Designing a nanobody against an archaeal ABM domain protein

A binder at this site has to satisfy two kinds of chemistry at once. Helices and strands present leucine, isoleucine and methionine side chains, which offer nonpolar surface to bury, while a neighbouring loop exposes polar side chains and backbone groups, which need hydrogen-bond partners once water is displaced. The target is an ABM domain-containing protein from Candidatus Heimdallarchaeota archaeon LC_3, and the binder is a 124-residue nanobody. Every structure and binding outcome here is computed, and none is measured.

Target sequence: MVHITISYSVEDYDKWNSTFNFHSETRKKAGCLSATVYVNPDDRNSLNILFEWDSKENFNKFLSNPELKEGMAKSGLTSQPTIKFWDLHKE

Starting nanobody: QVKLEESGGGLVQAGGSLRLSCAASERIFRIFNMAWFRQAPGAEREFVAVIRARDGSTYYADSVKGRFTISRDNAKVTVYLQMNNLKREDTAVYFCAVKLFSIDYENPDFVQYWGQGTQVTVSS

Numbering runs sequentially along each chain rather than following an antibody scheme. At the start, the binder's CDR1 loop lies against target residues Leu77 to Gln80, while CDR3 also reaches the helical residues Asn60 to Met72 and the strand residue Ile83. All mutations are in the binder, and each mutant is built on and compared with the best design so far, called the template.

Mutant 1. Taken alone, isoleucine 103 to leucine in CDR3 is predicted to bind about as tightly as the template. Isoleucine touches the target's Leu63 and Ile83, whereas leucine keeps Ile83 and exchanges Leu63 for Phe85. Nearby, binder Ser102 gains a hydrogen bond to the backbone of target Pro81, and binder Phe101 loses target Leu68. These exchanges seem to balance, and the template stays.

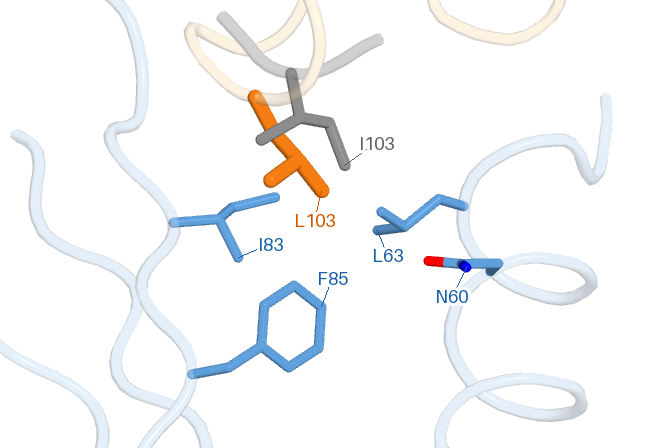
Isoleucine 103 to leucine beside target Leu63, Ile83 and Phe85, with the old side chain gray, the new one orange and target residues blue. Throughout, dashed lines are the polar contacts of just the one model drawn; only those that persist from model to model count as bonds in the text.

Mutant 2. Predicted affinity for asparagine 33 to histidine, in CDR1: compromised. Asparagine hydrogen-bonds to the target's Gln80, but the histidine mutant cannot be placed reliably on the target. A bulkier ring may fit poorly here, although no contacts are available to confirm that. The mutation is dropped.

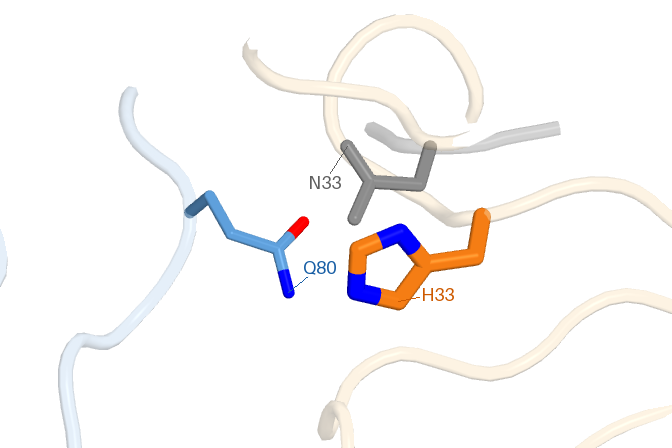
Asparagine 33 to histidine, with target Gln80.

Mutant 3. In this binder, arginine 27 to lysine in CDR1 is expected to leave binding roughly unchanged. Arginine donates a hydrogen bond to the backbone of target Leu77, while lysine forms a salt bridge with target Glu11 instead. Either long, positive side chain apparently finds a polar partner, and arginine stays.

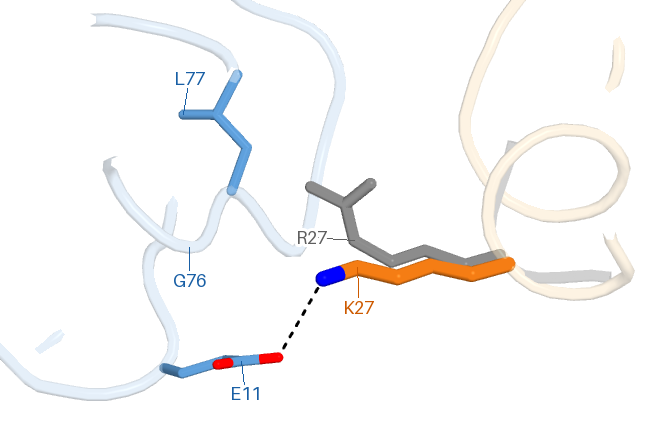
Arginine 27 to lysine, with target Glu11, Gly76 and Leu77.

Mutant 4. The arginine 27 to proline mutant is predicted to bind less tightly than the template. Proline cannot donate arginine's hydrogen bond to target Leu77, and it restricts the loop's backbone. Either could matter, but the modelled binding position is too uncertain to tell. Arginine is retained.

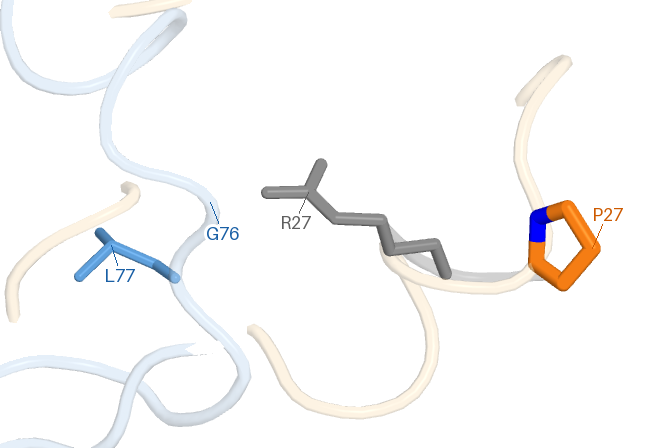
Arginine 27 to proline, laid onto the template's pose beside target Gly76 and Leu77.

Mutant 5. Predicted affinity for asparagine 33 to aspartate with phenylalanine 110 to tyrosine, in CDR3: greatly improved. Aspartate rests against target Gln80 where asparagine makes a hydrogen bond, and tyrosine keeps target Leu63 but loses phenylalanine's packing with Asn60. Binder Ser102 gains a hydrogen bond to the target's Pro81 backbone, while binder Leu100 loses its backbone bond to Gln80. These shifts do not explain so large a gain, and neither mutation can claim it alone. Both enter the template.

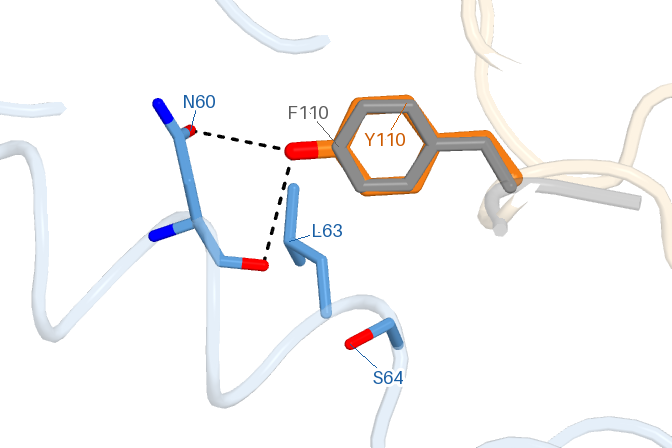
Phenylalanine 110 to tyrosine, with target Asn60, Leu63 and Ser64.

Mutant 6. In this binder, aspartate 33 to asparagine with tyrosine 110 to leucine makes little predicted difference. Asparagine recovers its hydrogen bond to target Gln80, and leucine covers target Leu63 and Ser64. Binder Ile31 and Leu100 take over contact with target Leu77 from Phe32. An aromatic ring at 110 thus seems dispensable in this pairing, but the template stays.

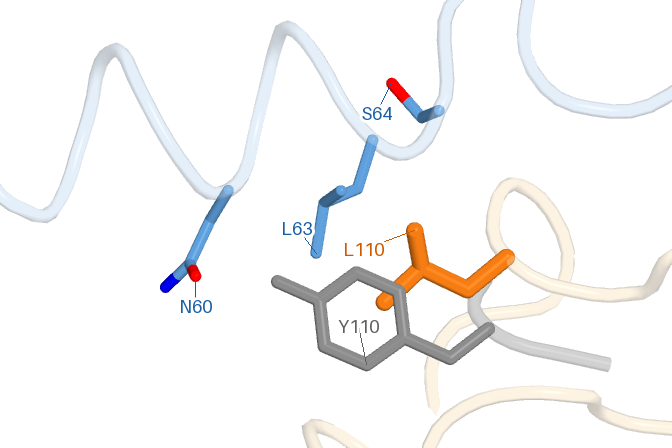
Tyrosine 110 to leucine, with target Asn60, Leu63 and Ser64.

Mutant 7. Taken together, isoleucine 31 to glutamine in CDR1 and aspartate 109 to glutamate in CDR3 are predicted to weaken binding. Glutamate preserves aspartate's contacts with target Ser64 and Lys69. Glutamine keeps target Ser79, gives up Thr78 and forms a backbone-to-backbone hydrogen bond with Gln80. Binder Asp33 also bonds to Gln80, but binder Arg27, Lys99 and Ser102 lose their hydrogen bonds to the target loop. That rearrangement may be the cost, and neither mutation is kept.

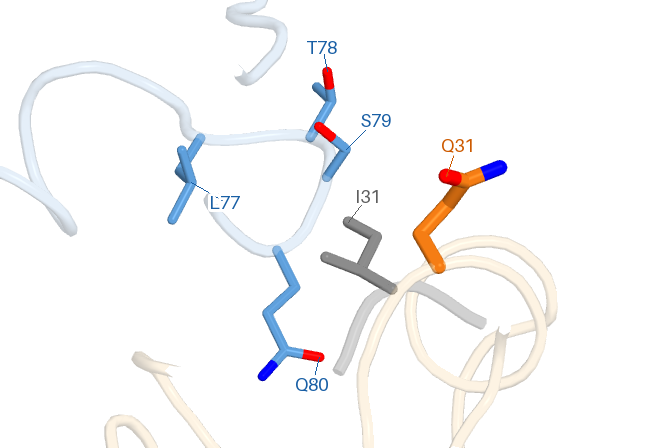
Isoleucine 31 to glutamine, with target Leu77, Thr78, Ser79 and Gln80.

Mutant 8. Predicted affinity for aspartate 33 to glycine with serine 102 to glycine, in CDR3: severely compromised. In the template, these residues touch target Gln80 and hydrogen-bond to the Pro81 backbone, respectively. The mutant has no dependable modelled placement. Glycine removes both side chains and may loosen both loops, so the pair is discarded.

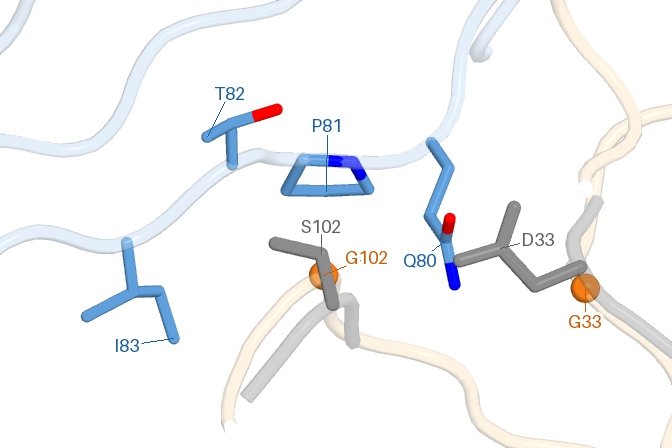
Serine 102 and aspartate 33 to glycine, with target Gln80, Pro81, Thr82 and Ile83.

Mutant 9. In this binder, glutamine 112 to alanine in CDR3 reduces predicted binding. Glutamine hydrogen-bonds to the backbone of the target's helical Lys69, whereas alanine makes no lasting contact. The position probably needs both reach and a polar tip, and glutamine stays.

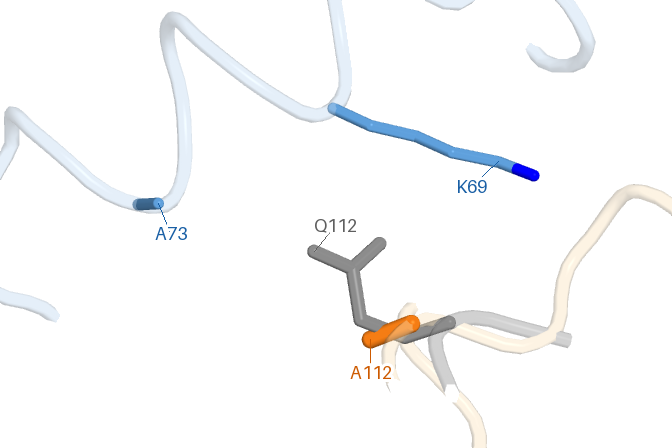
Glutamine 112 to alanine, with target Lys69 and Ala73.

Mutant 10. Taken alone, phenylalanine 101 to histidine in CDR3 is predicted to bind far less tightly than the template. Phenylalanine sits among the target's Leu63, Leu68, Pro81 and Ile83. Histidine keeps Leu63 and Ile83 and adds a backbone hydrogen bond to Gln80, but loses Leu68 and Pro81. A smaller, more polar ring probably suits this greasy pocket poorly, and it is dropped.

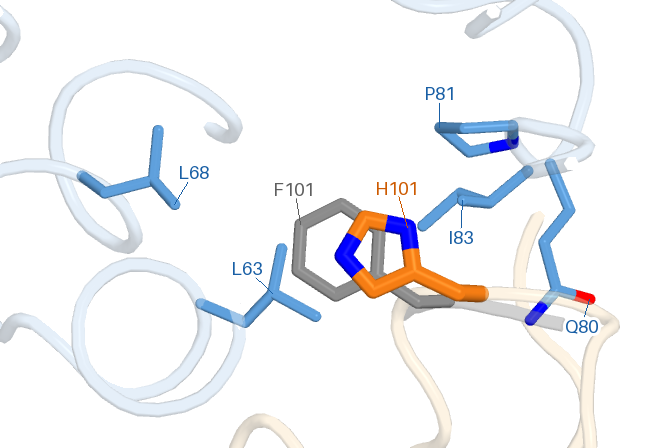
Phenylalanine 101 to histidine, with target Leu63, Leu68, Gln80, Pro81 and Ile83.

Mutant 11. Predicted affinity for lysine 99 to isoleucine with serine 102 to threonine, both in CDR3: greatly improved. Position 99 keeps its backbone hydrogen bond to target Gln80, and threonine leans on Gln80 in place of serine's bond to Pro81. Binder Asp33 and Leu100 gain backbone hydrogen bonds to Gln80, and Leu100 also meets Pro81. Both new side chains are beta-branched, which may steady CDR3 in a shape that fits the target loop. Their shares cannot be separated, and both enter the template.

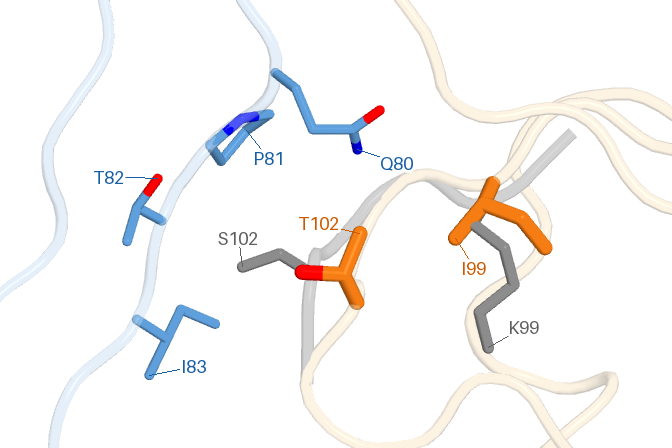
Serine 102 to threonine and lysine 99 to isoleucine, with target Gln80, Pro81, Thr82 and Ile83.

Mutant 12. In this binder, isoleucine 28 to serine in CDR1 sharply reduces predicted binding. Neither residue touches the target consistently, so direct contact cannot explain it. Other contacts shift, with binder Asp33 losing its backbone bond to target Gln80, Leu100 losing Pro81 and Asp109 losing Ser64, despite gains elsewhere. Isoleucine may support CDR1 from within, and it stays.

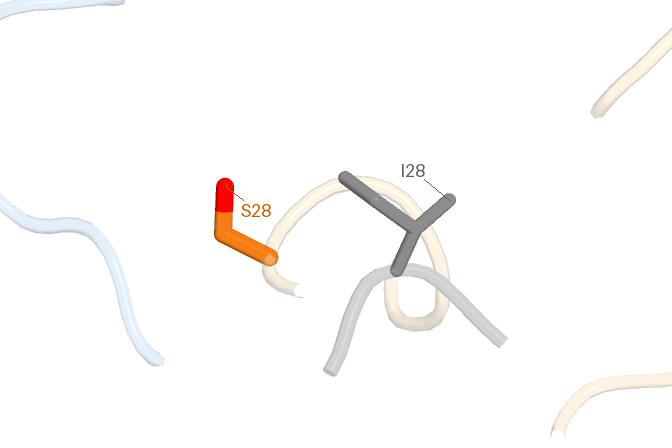
Isoleucine 28 to serine, with no target residue near enough to draw.

Mutant 13. The isoleucine 103 to tryptophan mutant is expected to bind much less tightly than the template. Tryptophan keeps target Leu63 but trades Ile83 for Phe85. Binder Tyr110 also loses a hydrogen bond that, in this template, it makes to the backbone of target Asn60. Since leucine is tolerated in mutant 1, bulk is the likely problem. Isoleucine remains.

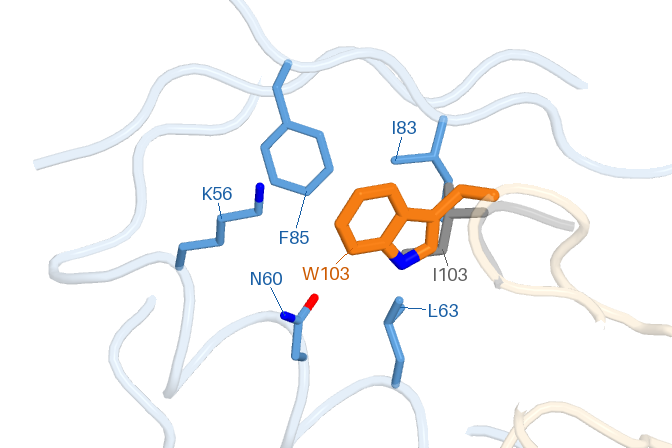
Isoleucine 103 to tryptophan, with target Asn60, Leu63, Ile83 and Phe85.

Mutant 14. Predicted affinity for aspartate 33 to asparagine with threonine 102 to serine: severely compromised. Asparagine lacks aspartate's backbone bond and only grazes target Gln80, while serine replaces threonine's packing there with faint contacts along Gln80 to Ile83. Asparagine is tolerated in mutant 6, which hints that threonine matters, but the backgrounds differ and both positions change here. Neither reversion is kept.

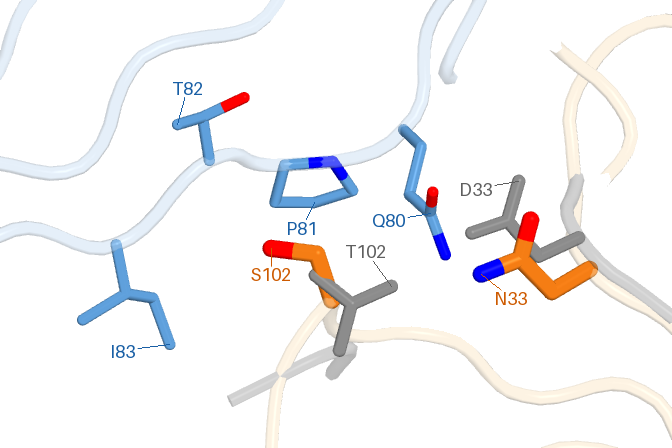
Threonine 102 to serine and aspartate 33 to asparagine, with target Gln80, Pro81, Thr82 and Ile83.

Mutant 15. In this binder, isoleucine 31 to valine with phenylalanine 101 to leucine greatly reduces predicted binding. The template's isoleucine covers target Thr78 and Ser79, and its phenylalanine meets Leu63, Leu68 and Ile83. Both replacements are smaller and may leave gaps, but the modelled complex is too uncertain to show this. Both are dropped.

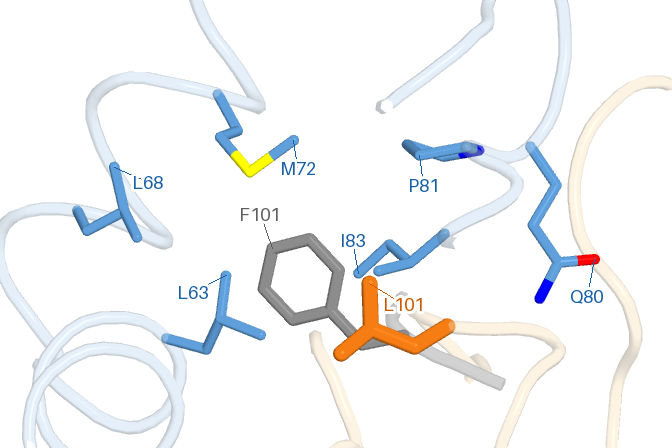
Phenylalanine 101 to leucine, with target Leu63, Leu68, Met72, Pro81 and Ile83.

Mutant 16. Taken together, phenylalanine 101 to leucine and tyrosine 110 to phenylalanine are predicted to bind far less tightly than the template. Leucine touches target Leu63, Pro81 and Ile83 but misses Leu68. Phenylalanine 110 still covers Leu63 but, lacking a hydroxyl, loses the hydrogen bond to the target's Asn60 backbone. Either loss could contribute, and the template stays.

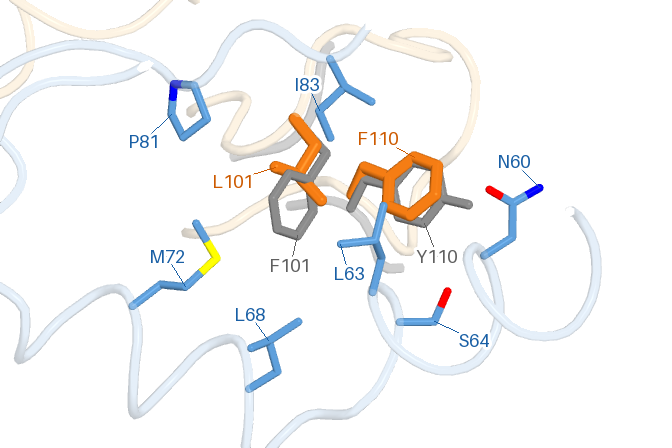
Phenylalanine 101 to leucine and tyrosine 110 to phenylalanine, with target Asn60, Leu63, Leu68 and Ile83.

Mutant 17. Predicted affinity for phenylalanine 101 to tyrosine with proline 108 to tyrosine, in CDR3: severely compromised. Tyrosine 101 gains target Pro81 but loses Leu68, and binder Ile103 slips from target Leu63 to Phe85. Proline 108 only brushes target Lys69, and its replacement makes no stable contact. A hydroxyl may be unwelcome in the pocket, or CDR3 may need proline's rigidity. Neither mutation is kept.

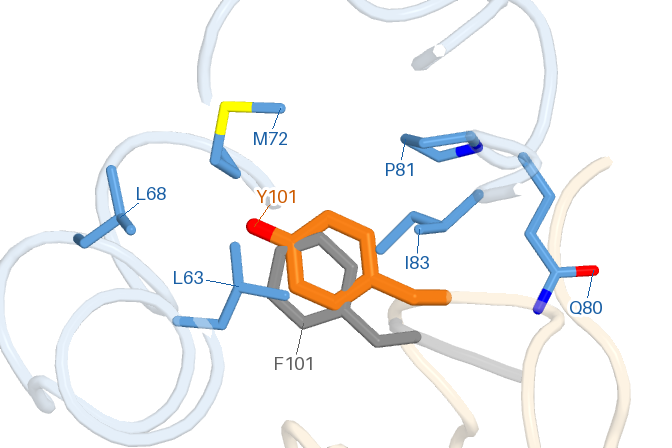
Phenylalanine 101 to tyrosine, with target Leu63, Leu68, Met72, Pro81 and Ile83.

Mutant 18. In this binder, arginine 27 to isoleucine with tyrosine 113 to methionine, in CDR3, sharply lowers predicted binding. Isoleucine cannot make arginine's hydrogen bond and scarcely reaches target Leu77, while methionine loses tyrosine's light contact with target Ala73. Binder Asp33 and Ile99 also lose their backbone bonds to target Gln80. The result fits a preference for a long, positive residue at 27 without isolating it, and both mutations are dropped.

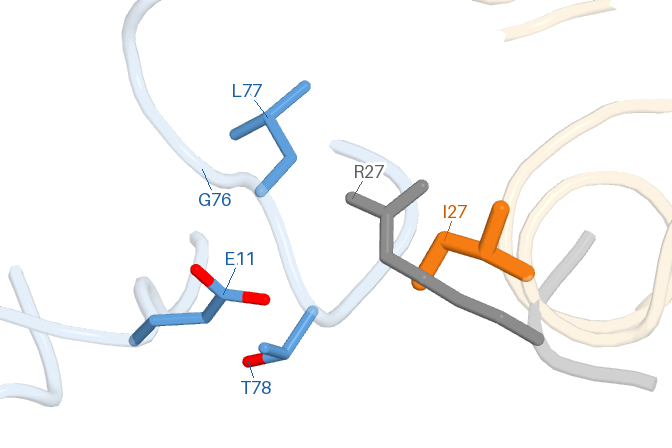
Arginine 27 to isoleucine, with target Glu11, Gly76, Leu77 and Thr78.

Mutant 19. Taken alone, phenylalanine 101 to tryptophan is predicted to bind more tightly than the template. Tryptophan retains target Leu63, Leu68 and Ile83, adds Met72 and Pro81, and hydrogen-bonds to the Leu63 backbone. Its larger ring probably fills the pocket more completely while giving its one polar group, the indole NH, a partner. The mutation is kept.

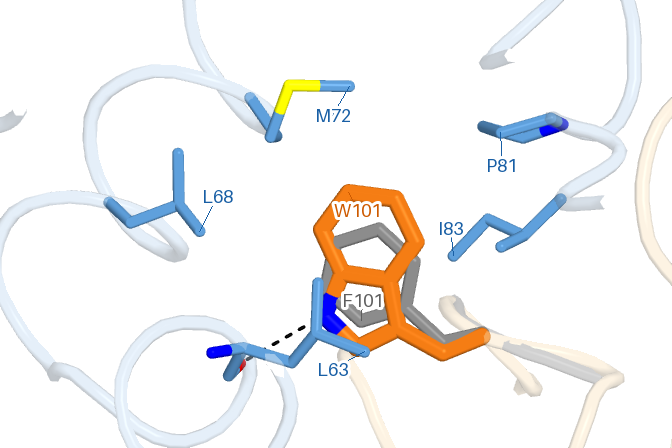
Phenylalanine 101 to tryptophan, with target Leu63, Leu68, Met72, Pro81 and Ile83.

Mutant 19 is the best design overall, with a confidently modelled interface and much stronger predicted binding than the starting nanobody. It carries five mutations, giving Asp33, Ile99, Trp101, Thr102 and Tyr110.

Final nanobody: QVKLEESGGGLVQAGGSLRLSCAASERIFRIFDMAWFRQAPGAEREFVAVIRARDGSTYYADSVKGRFTISRDNAKVTVYLQMNNLKREDTAVYFCAVILWTIDYENPDYVQYWGQGTQVTVSS

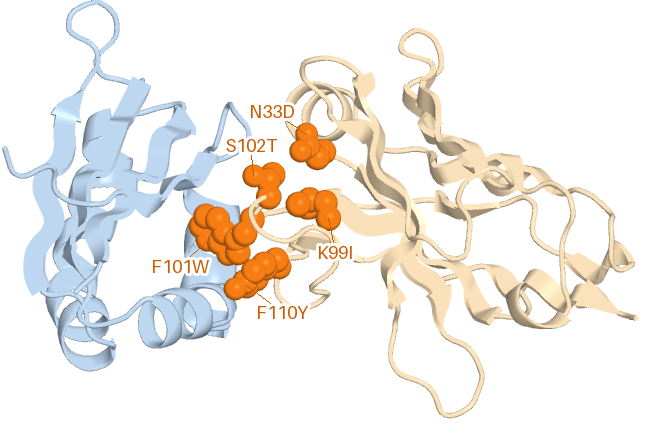
The whole final complex, with the target pale blue, the binder pale orange and the side chains that differ from the start as orange spheres.

The predictions favor a binder that fills the pocket formed by target Leu63, Leu68, Met72, Pro81 and Ile83 with a large, mostly nonpolar ring at position 101, preferably tryptophan. Beside it, position 103 suits a medium-sized aliphatic residue, isoleucine or leucine. Along the target loop, they favor backbone hydrogen bonds to Gln80 from binder positions 33, 99 and 100, as seen with Asp33 and the Ile99 and Thr102 pair, together with Ile31 against target Thr78 and Ser79. At the edges, they favor arginine or lysine at 27, Gln112 reaching the target's Lys69 backbone, and Tyr110 covering target Leu63 while bonding to Asn60, though Leu110 serves when paired with Asn33.

The predictions argue against histidine at 33 or 101, tryptophan at 103, proline at 27, alanine at 112 and paired glycines at 33 and 102. Leucine and tyrosine at 101 are also suspect, although each is tested only alongside another mutation. Finally, they favor keeping Ile28, whose replacement by serine is costly even though it makes no lasting contact with the target.